# A minibinder for an ATP-binding sugar transporter from Lysobacter

The target is a Lysobacter protein of the pro-phage ATP-binding sugar transporter family, or possibly one domain of it.

Target sequence: MTSPFENMDDVLFETLGVVARIERDGGHTVRSLIMVRDGVERLGEFQQVIGRARHVVARNSEWVFRRGDEVTLDGRTQSVETLVRDDGLINEAILHG

Starting binder sequence: MKKKKKKFFSKEEIKEDIVEIFRLVWEGEDSEKSIKKAIKKFKKILNPKIAIVIYKLAFQFKEFRKSDDGGEFFARALYLLFFVL

Co-folded model of the target and the binder:
């Protein structure tokens, strides 16, 4: 898909993104620039903070995250817990581990 | 020892300035001079990559504001910028 949004996304990811290795099912692997946010609050049933997690964003043209995907940054490997947002161009996931 | 000479700006101050630059472009203040003047206020931002991104996006923003999707472009840019702040 080629849209004006892709040019904007490319500028953001190329300037602010970090390279991660993403792997699925032990075999399908890519290296892609992703956005990383640490310390995102996890909320419990009563809206209390129960912990903090790393969130990541990728361009859909590069990778659409799925539960169980492994993401390696700086030698640390974490697994995708769930997809939080997907607008067709970018998608955001929560990492655990 | 070496950190006391720099001013620090809060995340809220940085976010407000980013919103201001995009708002100016949205309202037609999109000259290179106006954008550079606004970004000069960000020279004291600890992360110069943010300033570079804002500069690059400001020139692309002209195409976004012409479309019915202009508000969505604005919100998306802020989402990604604020994601890494």
């Amino acid at each position: 898909m080629t849209s004006p949004f892709e040019n904007m996304d490319d500028v953001l990811f190329e300037t602010l993104g970090v390279v991660a290795r993403i792997e699925r099912d032990g075999g399908h692997t890519v290296r892609s620039l992703i956005m990383v946010r640490d310390g995102v609050e996890r909320l419990g049933e009563f809206q209390q903070v129960i912990g903090r997690a790393r969130h990541v964003v990728a361009r859909n043209s590069e990778w659409v995250f799925r539960r169980g995907d492994e993401v390696t940054l700086d030698g640390r490997t974490q697994s995708v817990e769930t997809l939080v947002r997907d607008d067709g161009l970018i998608n955001e996931a929560i990492l655990h581990g | 020892m070496k950190k006391k000479k720099k001013k620090f700006f809060s995340k809220e101050e940085i976010k407000e300035d980013i919103v201001e630059i995009f708002r100016l472009v949205w309202e037609g203040e999109d000259s290179e001079k106006s954008i550079k003047k606004a970004i000069k206020k960000f020279k004291k931002i600890l992360n110069p990559k943010i300033a570079i991104v804002i500069y690059k996006l400001a020139f692309q923003f002209k195409e976004f504001r012409k479309s019915d999707d202009g508000g969505e472009f604005f919100a998306r840019a802020l989402y990604l910028l604020f994601f890494v702040l």

All structures and outcomes here are computed predictions of interface quality, and none has been tested by experiment.

## Helix 3 and the target's helical face

What does changing binder lysine 49 to isoleucine do? Lys49 grazes target Thr15 and Leu16. The mutant is level by the score with the parent sequence, the best design so far, which stays. Ile49 grazes the same pair, and small packing gains and losses elsewhere may cancel.

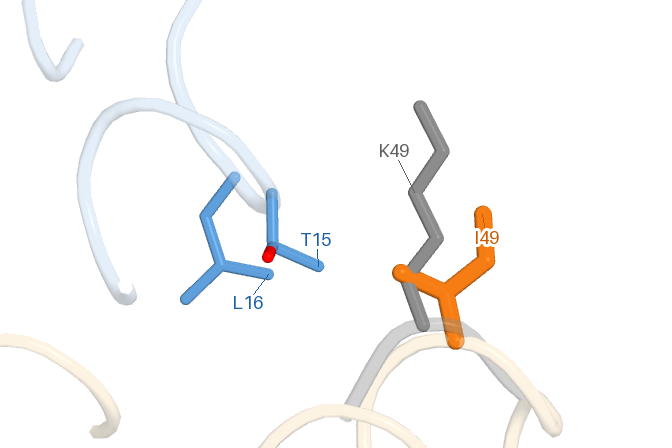
Lysine 49 (gray) to isoleucine (orange), beside target Thr15 and Leu16 (blue). Throughout, dashed lines are the polar contacts of just the one model drawn; a bond that most other predictions lack is treated as absent in the text.

How does leucine 57 to arginine fare? Binder Leu57 packs against target Met8, Val11 and Leu12. By the score, this mutant is inferior. Arg57 forms a salt bridge with target Asp9 but loses Val11 and Leu12, suggesting that a charge pair cannot replace this hydrophobic packing.

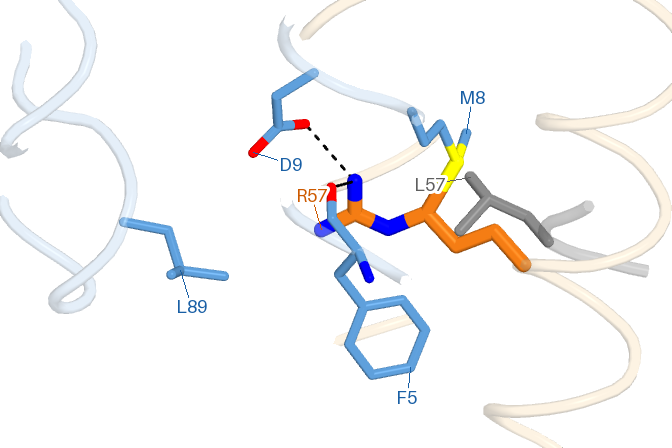
Leucine 57 to arginine near target Phe5, Met8, Asp9 and Leu89, with the old binder overlaid on the new pose.

What about glutamine 60 to isoleucine? Binder Gln60 brushes target Asn7, Met8 and Val11. The score cannot separate mutant from parent. Ile60 settles against Val11, apparently too small a gain to matter.

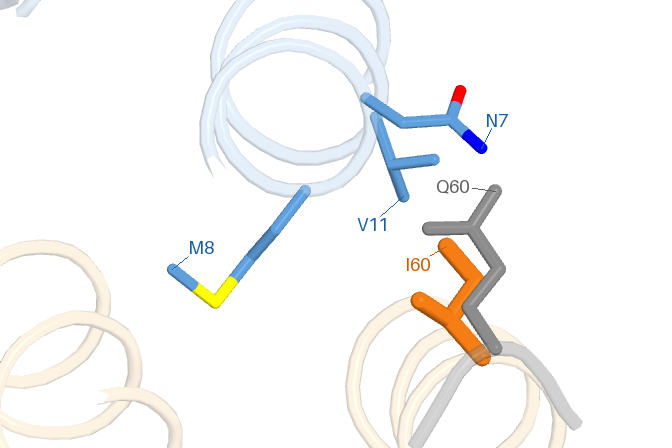
Glutamine 60 to isoleucine, with target Asn7, Met8 and Val11.

## Helix 4 and its neighbours in helix 3

What follows from phenylalanine 73 to tryptophan? Binder Phe73 rests on target Phe5 and Met8. The result is a tie. Trp73 keeps Phe5 and trades Met8 for target Glu6 and Leu89, while binder Asp69 and Glu72 lose Phe5, so the larger ring seems merely to redistribute contacts.

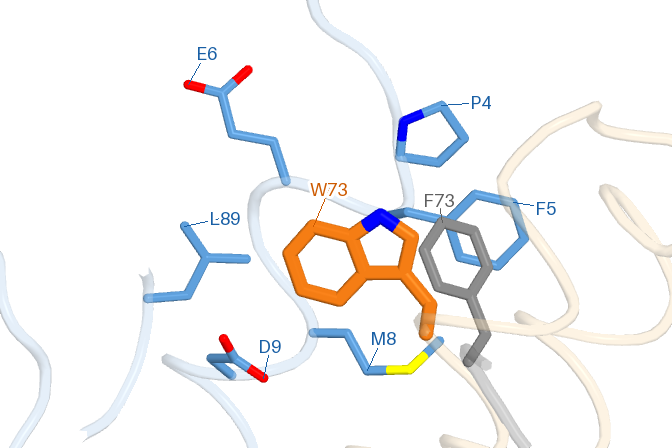
Phenylalanine 73 to tryptophan, among target Pro4, Phe5, Glu6, Met8, Asp9 and Leu89.

How does leucine 81 to isoleucine compare? Binder Leu81 lies against target Leu12. This mutant is superior by the score and becomes the parent sequence. Ile81 touches the same residue, so the contacts leave the gain unexplained.

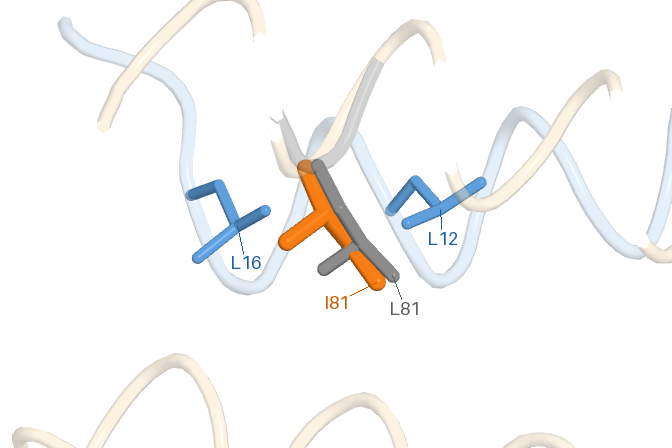
Leucine 81 to isoleucine, near target Leu12 and Leu16.

What happens with glutamine 60 to methionine? Binder Gln60 now only skims target Val11. The mutant is on a par with the parent sequence. Met60 packs against target Asn7 and Met8, a gain perhaps offset by binder Phe73 leaving target Phe5.

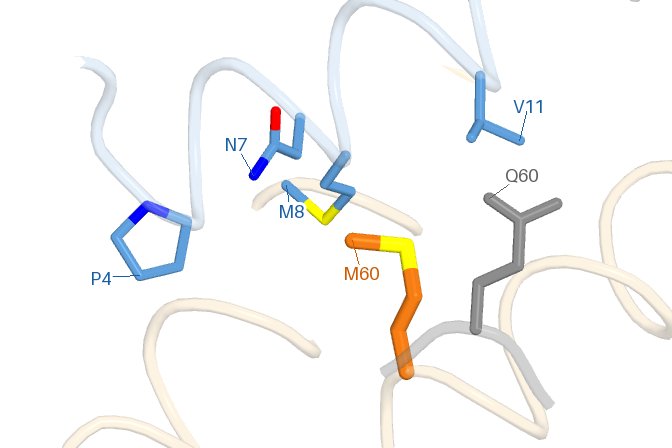
Glutamine 60 to methionine, with target Pro4, Asn7, Met8 and Val11.

Where does isoleucine 50 to phenylalanine lead? Binder Ile50 makes glancing contact with target Leu16. The score is essentially unchanged. Phe50 sits more fully on Leu16, but again binder Phe73 loses target Phe5, which may cancel any benefit.

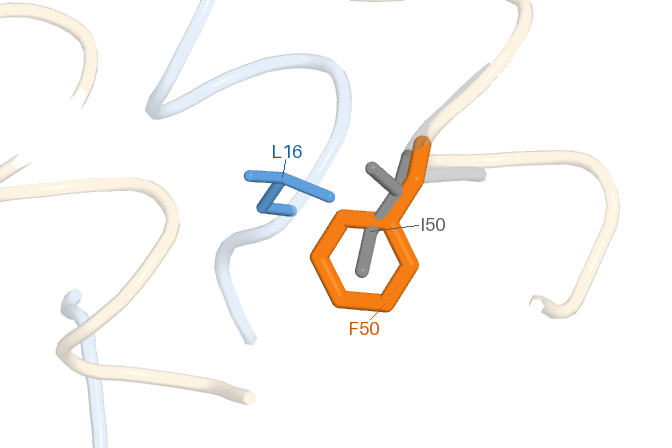
Isoleucine 50 to phenylalanine, beside target Leu16.

What is the effect of phenylalanine 82 to leucine? Binder Phe82 has a backbone hydrogen bond to target Arg37. The mutant proves inferior by the score. Leu82 only grazes Arg37, and binder Lys11 comes near that like charge. Leucine has the same backbone, so the ring may act indirectly, by holding this end of the helix in place.

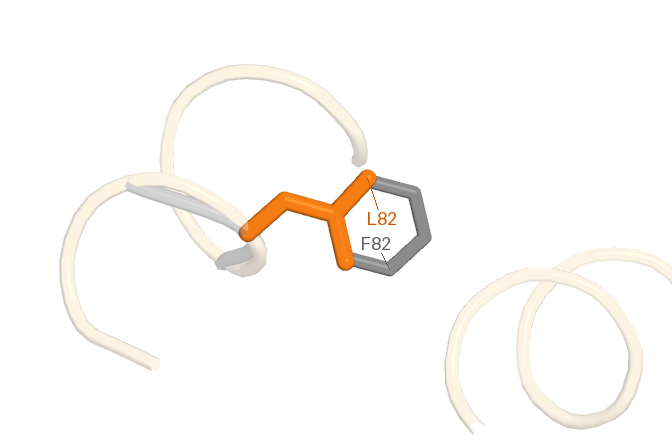
Phenylalanine 82 to leucine, with no target residue close enough to be drawn.

## Around target Met8

What does leucine 80 to tryptophan do? Binder Leu80 contacts target Leu12, Phe13, Met35 and Ile90. Superior by the score, the mutant takes over as the parent sequence. Trp80 keeps those partners, adds target Met8 and Val57, and hydrogen-bonds to target Asp9. Its broad ring probably fills the space between the target's helix and strands, outweighing some packing lost by binder Phe83 and Val84.

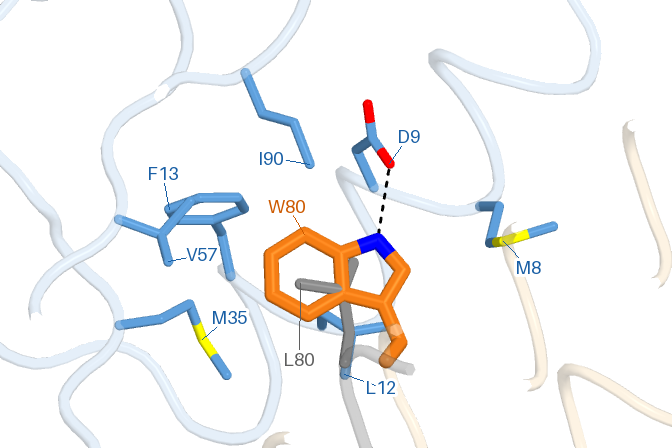
Leucine 80 to tryptophan, among target Met8, Asp9, Leu12, Phe13, Met35, Val57 and Ile90.

How does glutamine 60 to leucine turn out? In the current parent, binder Gln60 hydrogen-bonds to the backbone of target Asn7. This mutant is far inferior by the score, and the prediction cannot place it on the target with confidence. Leucine's side chain cannot make that bond. Isoleucine and methionine were tolerated in earlier parents that lacked it, so the bond may matter only in this setting, though the cause is uncertain.

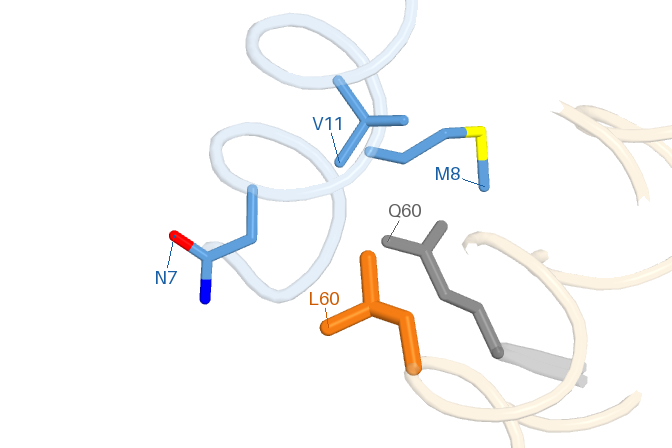
Glutamine 60 to leucine, with target Asn7, Met8 and Val11.

## Helix 4 and the target's strands

What comes of tyrosine 79 to phenylalanine? Binder Tyr79 packs against target Arg85 and Ile90 and hydrogen-bonds to target Glu92. The score rates the mutant superior, making it the new parent sequence. Phe79 retains only Arg85, so the contacts do not explain the gain. Possibly the hydroxyl's bond did not repay the cost of shedding water.

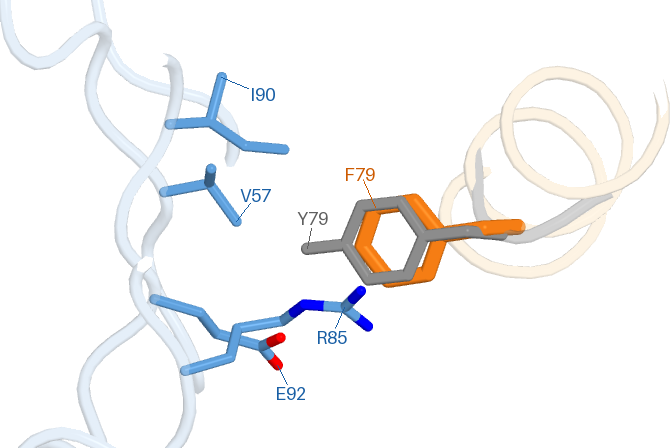
Tyrosine 79 to phenylalanine, near target Val57, Arg85, Ile90 and Glu92.

And phenylalanine 82 to aspartate? Binder Phe82 now just brushes target Arg37. The mutant comes out inferior by the score. Asp82 gains both a salt bridge and a backbone hydrogen bond with Arg37, while binder Arg76 loses target Ile90. As with leucine, the cost may lie in removing a ring that supports the binder's own structure.

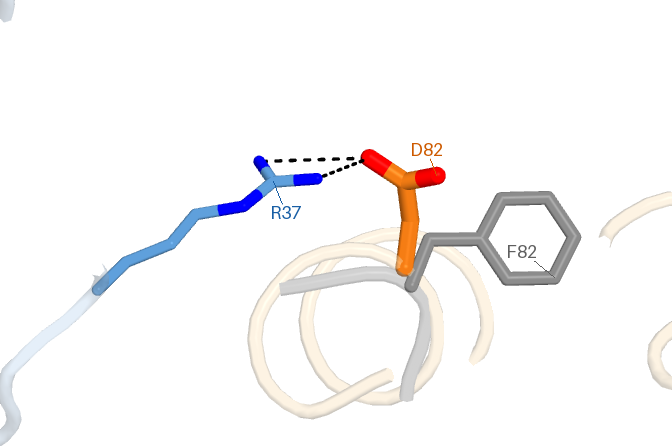
Phenylalanine 82 to aspartate, beside target Arg37.

What results from tryptophan 80 to isoleucine? Binder Trp80 spans target Met8, Leu12, Phe13, Met35, Val57 and Ile90 and hydrogen-bonds to target Asp9. By the score, the mutant is far inferior. Ile80 keeps only Leu12, Met35 and Ile90, and binder Lys49 and Ile50 lose target Leu16. Like the original leucine, it is probably too small for this space, and it offers Asp9 no partner.

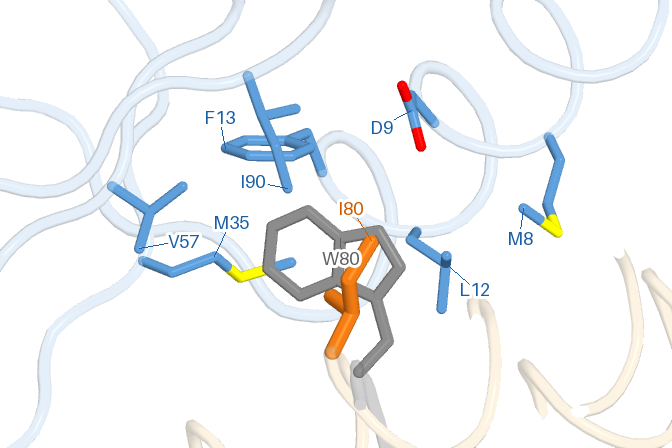
Tryptophan 80 to isoleucine, among target Met8, Asp9, Leu12, Phe13, Met35, Val57 and Ile90.

How does phenylalanine 83 to leucine fare? Binder Phe83 covers target Met35, Val36, Arg37 and Val57. Mutant and parent score about alike, and the parent stays. Leu83 keeps only Arg37, and neighbouring contacts shift both ways, so the ring's wide footprint seems less important than it looks.

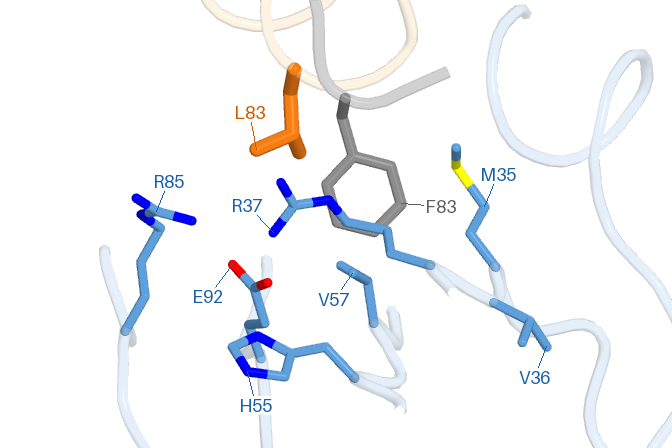
Phenylalanine 83 to leucine, near target Met35, Val36, Arg37, His55, Val57, Arg85 and Glu92.

## The rim at target Leu16 and Phe5

What does isoleucine 50 to methionine change? Binder Ile50 now packs against target Leu16. The edit leaves the mutant inferior by the score. Met50 finds no lasting contact with the target. Isoleucine and phenylalanine both reach Leu16, so methionine may be too flexible to stay there.

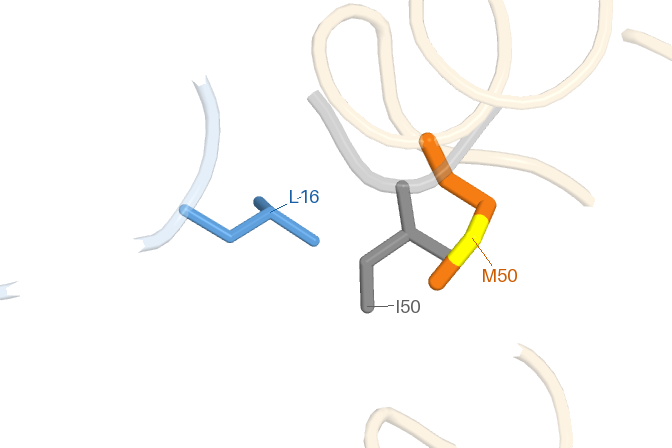
Isoleucine 50 to methionine, beside target Leu16.

What about aspartate 69 to valine? Asp69, in a binder loop, leans on target Phe5. The score shows no real difference, and the parent sequence stands. Val69 makes the same contact, which suggests that the charge matters little here.

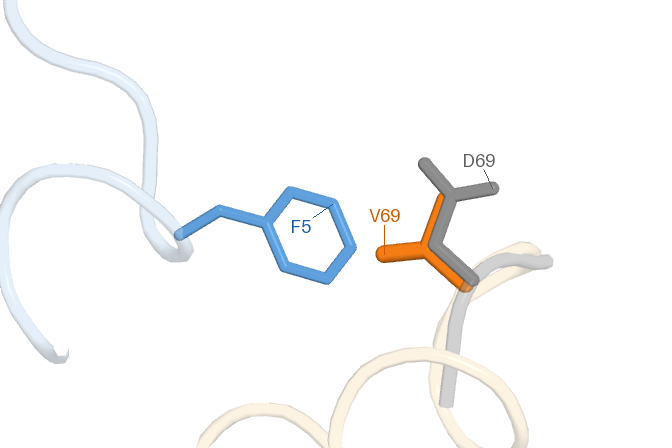
Aspartate 69 to valine, beside target Phe5.

## The interface as a whole

The best design carries leucine 81 to isoleucine, leucine 80 to tryptophan and tyrosine 79 to phenylalanine. It is far superior to the starting binder by the score, and its interface is predicted with confidence.

Final binder sequence: MKKKKKKFFSKEEIKEDIVEIFRLVWEGEDSEKSIKKAIKKFKKILNPKIAIVIYKLAFQFKEFRKSDDGGEFFARALFWIFFVL

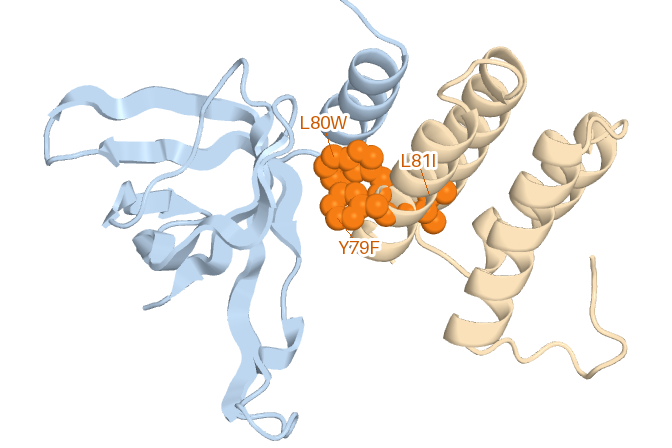
The final complex, with the target pale blue, the binder pale orange and the side chains that differ from the start as orange spheres.

The predictions favor hydrophobic cover for the target's helical face, from Phe5 to Leu16, supplied by binder Ile50, Val53, Leu57 and Phe73. The clearest preference is for tryptophan at binder position 80, which spans the target's helix and strands and hydrogen-bonds to its Asp9. Beside it, the predictions favor phenylalanine at 79 and 82 and isoleucine at 81. Binder Arg76 forms salt bridges with target Asp9 and Asp87, though no mutant tests it.

Binder positions 49, 69, 73 and 83 tolerate the substitutions tried. The changes to avoid are a smaller aliphatic side chain at 80, arginine at 57, methionine at 50, leucine or aspartate at 82, and leucine at 60 where glutamine bonds to target Asn7. Both mutants that add a salt bridge at the expense of a hydrophobic residue are inferior, so the predictions favor keeping well-fitted nonpolar side chains over such trades.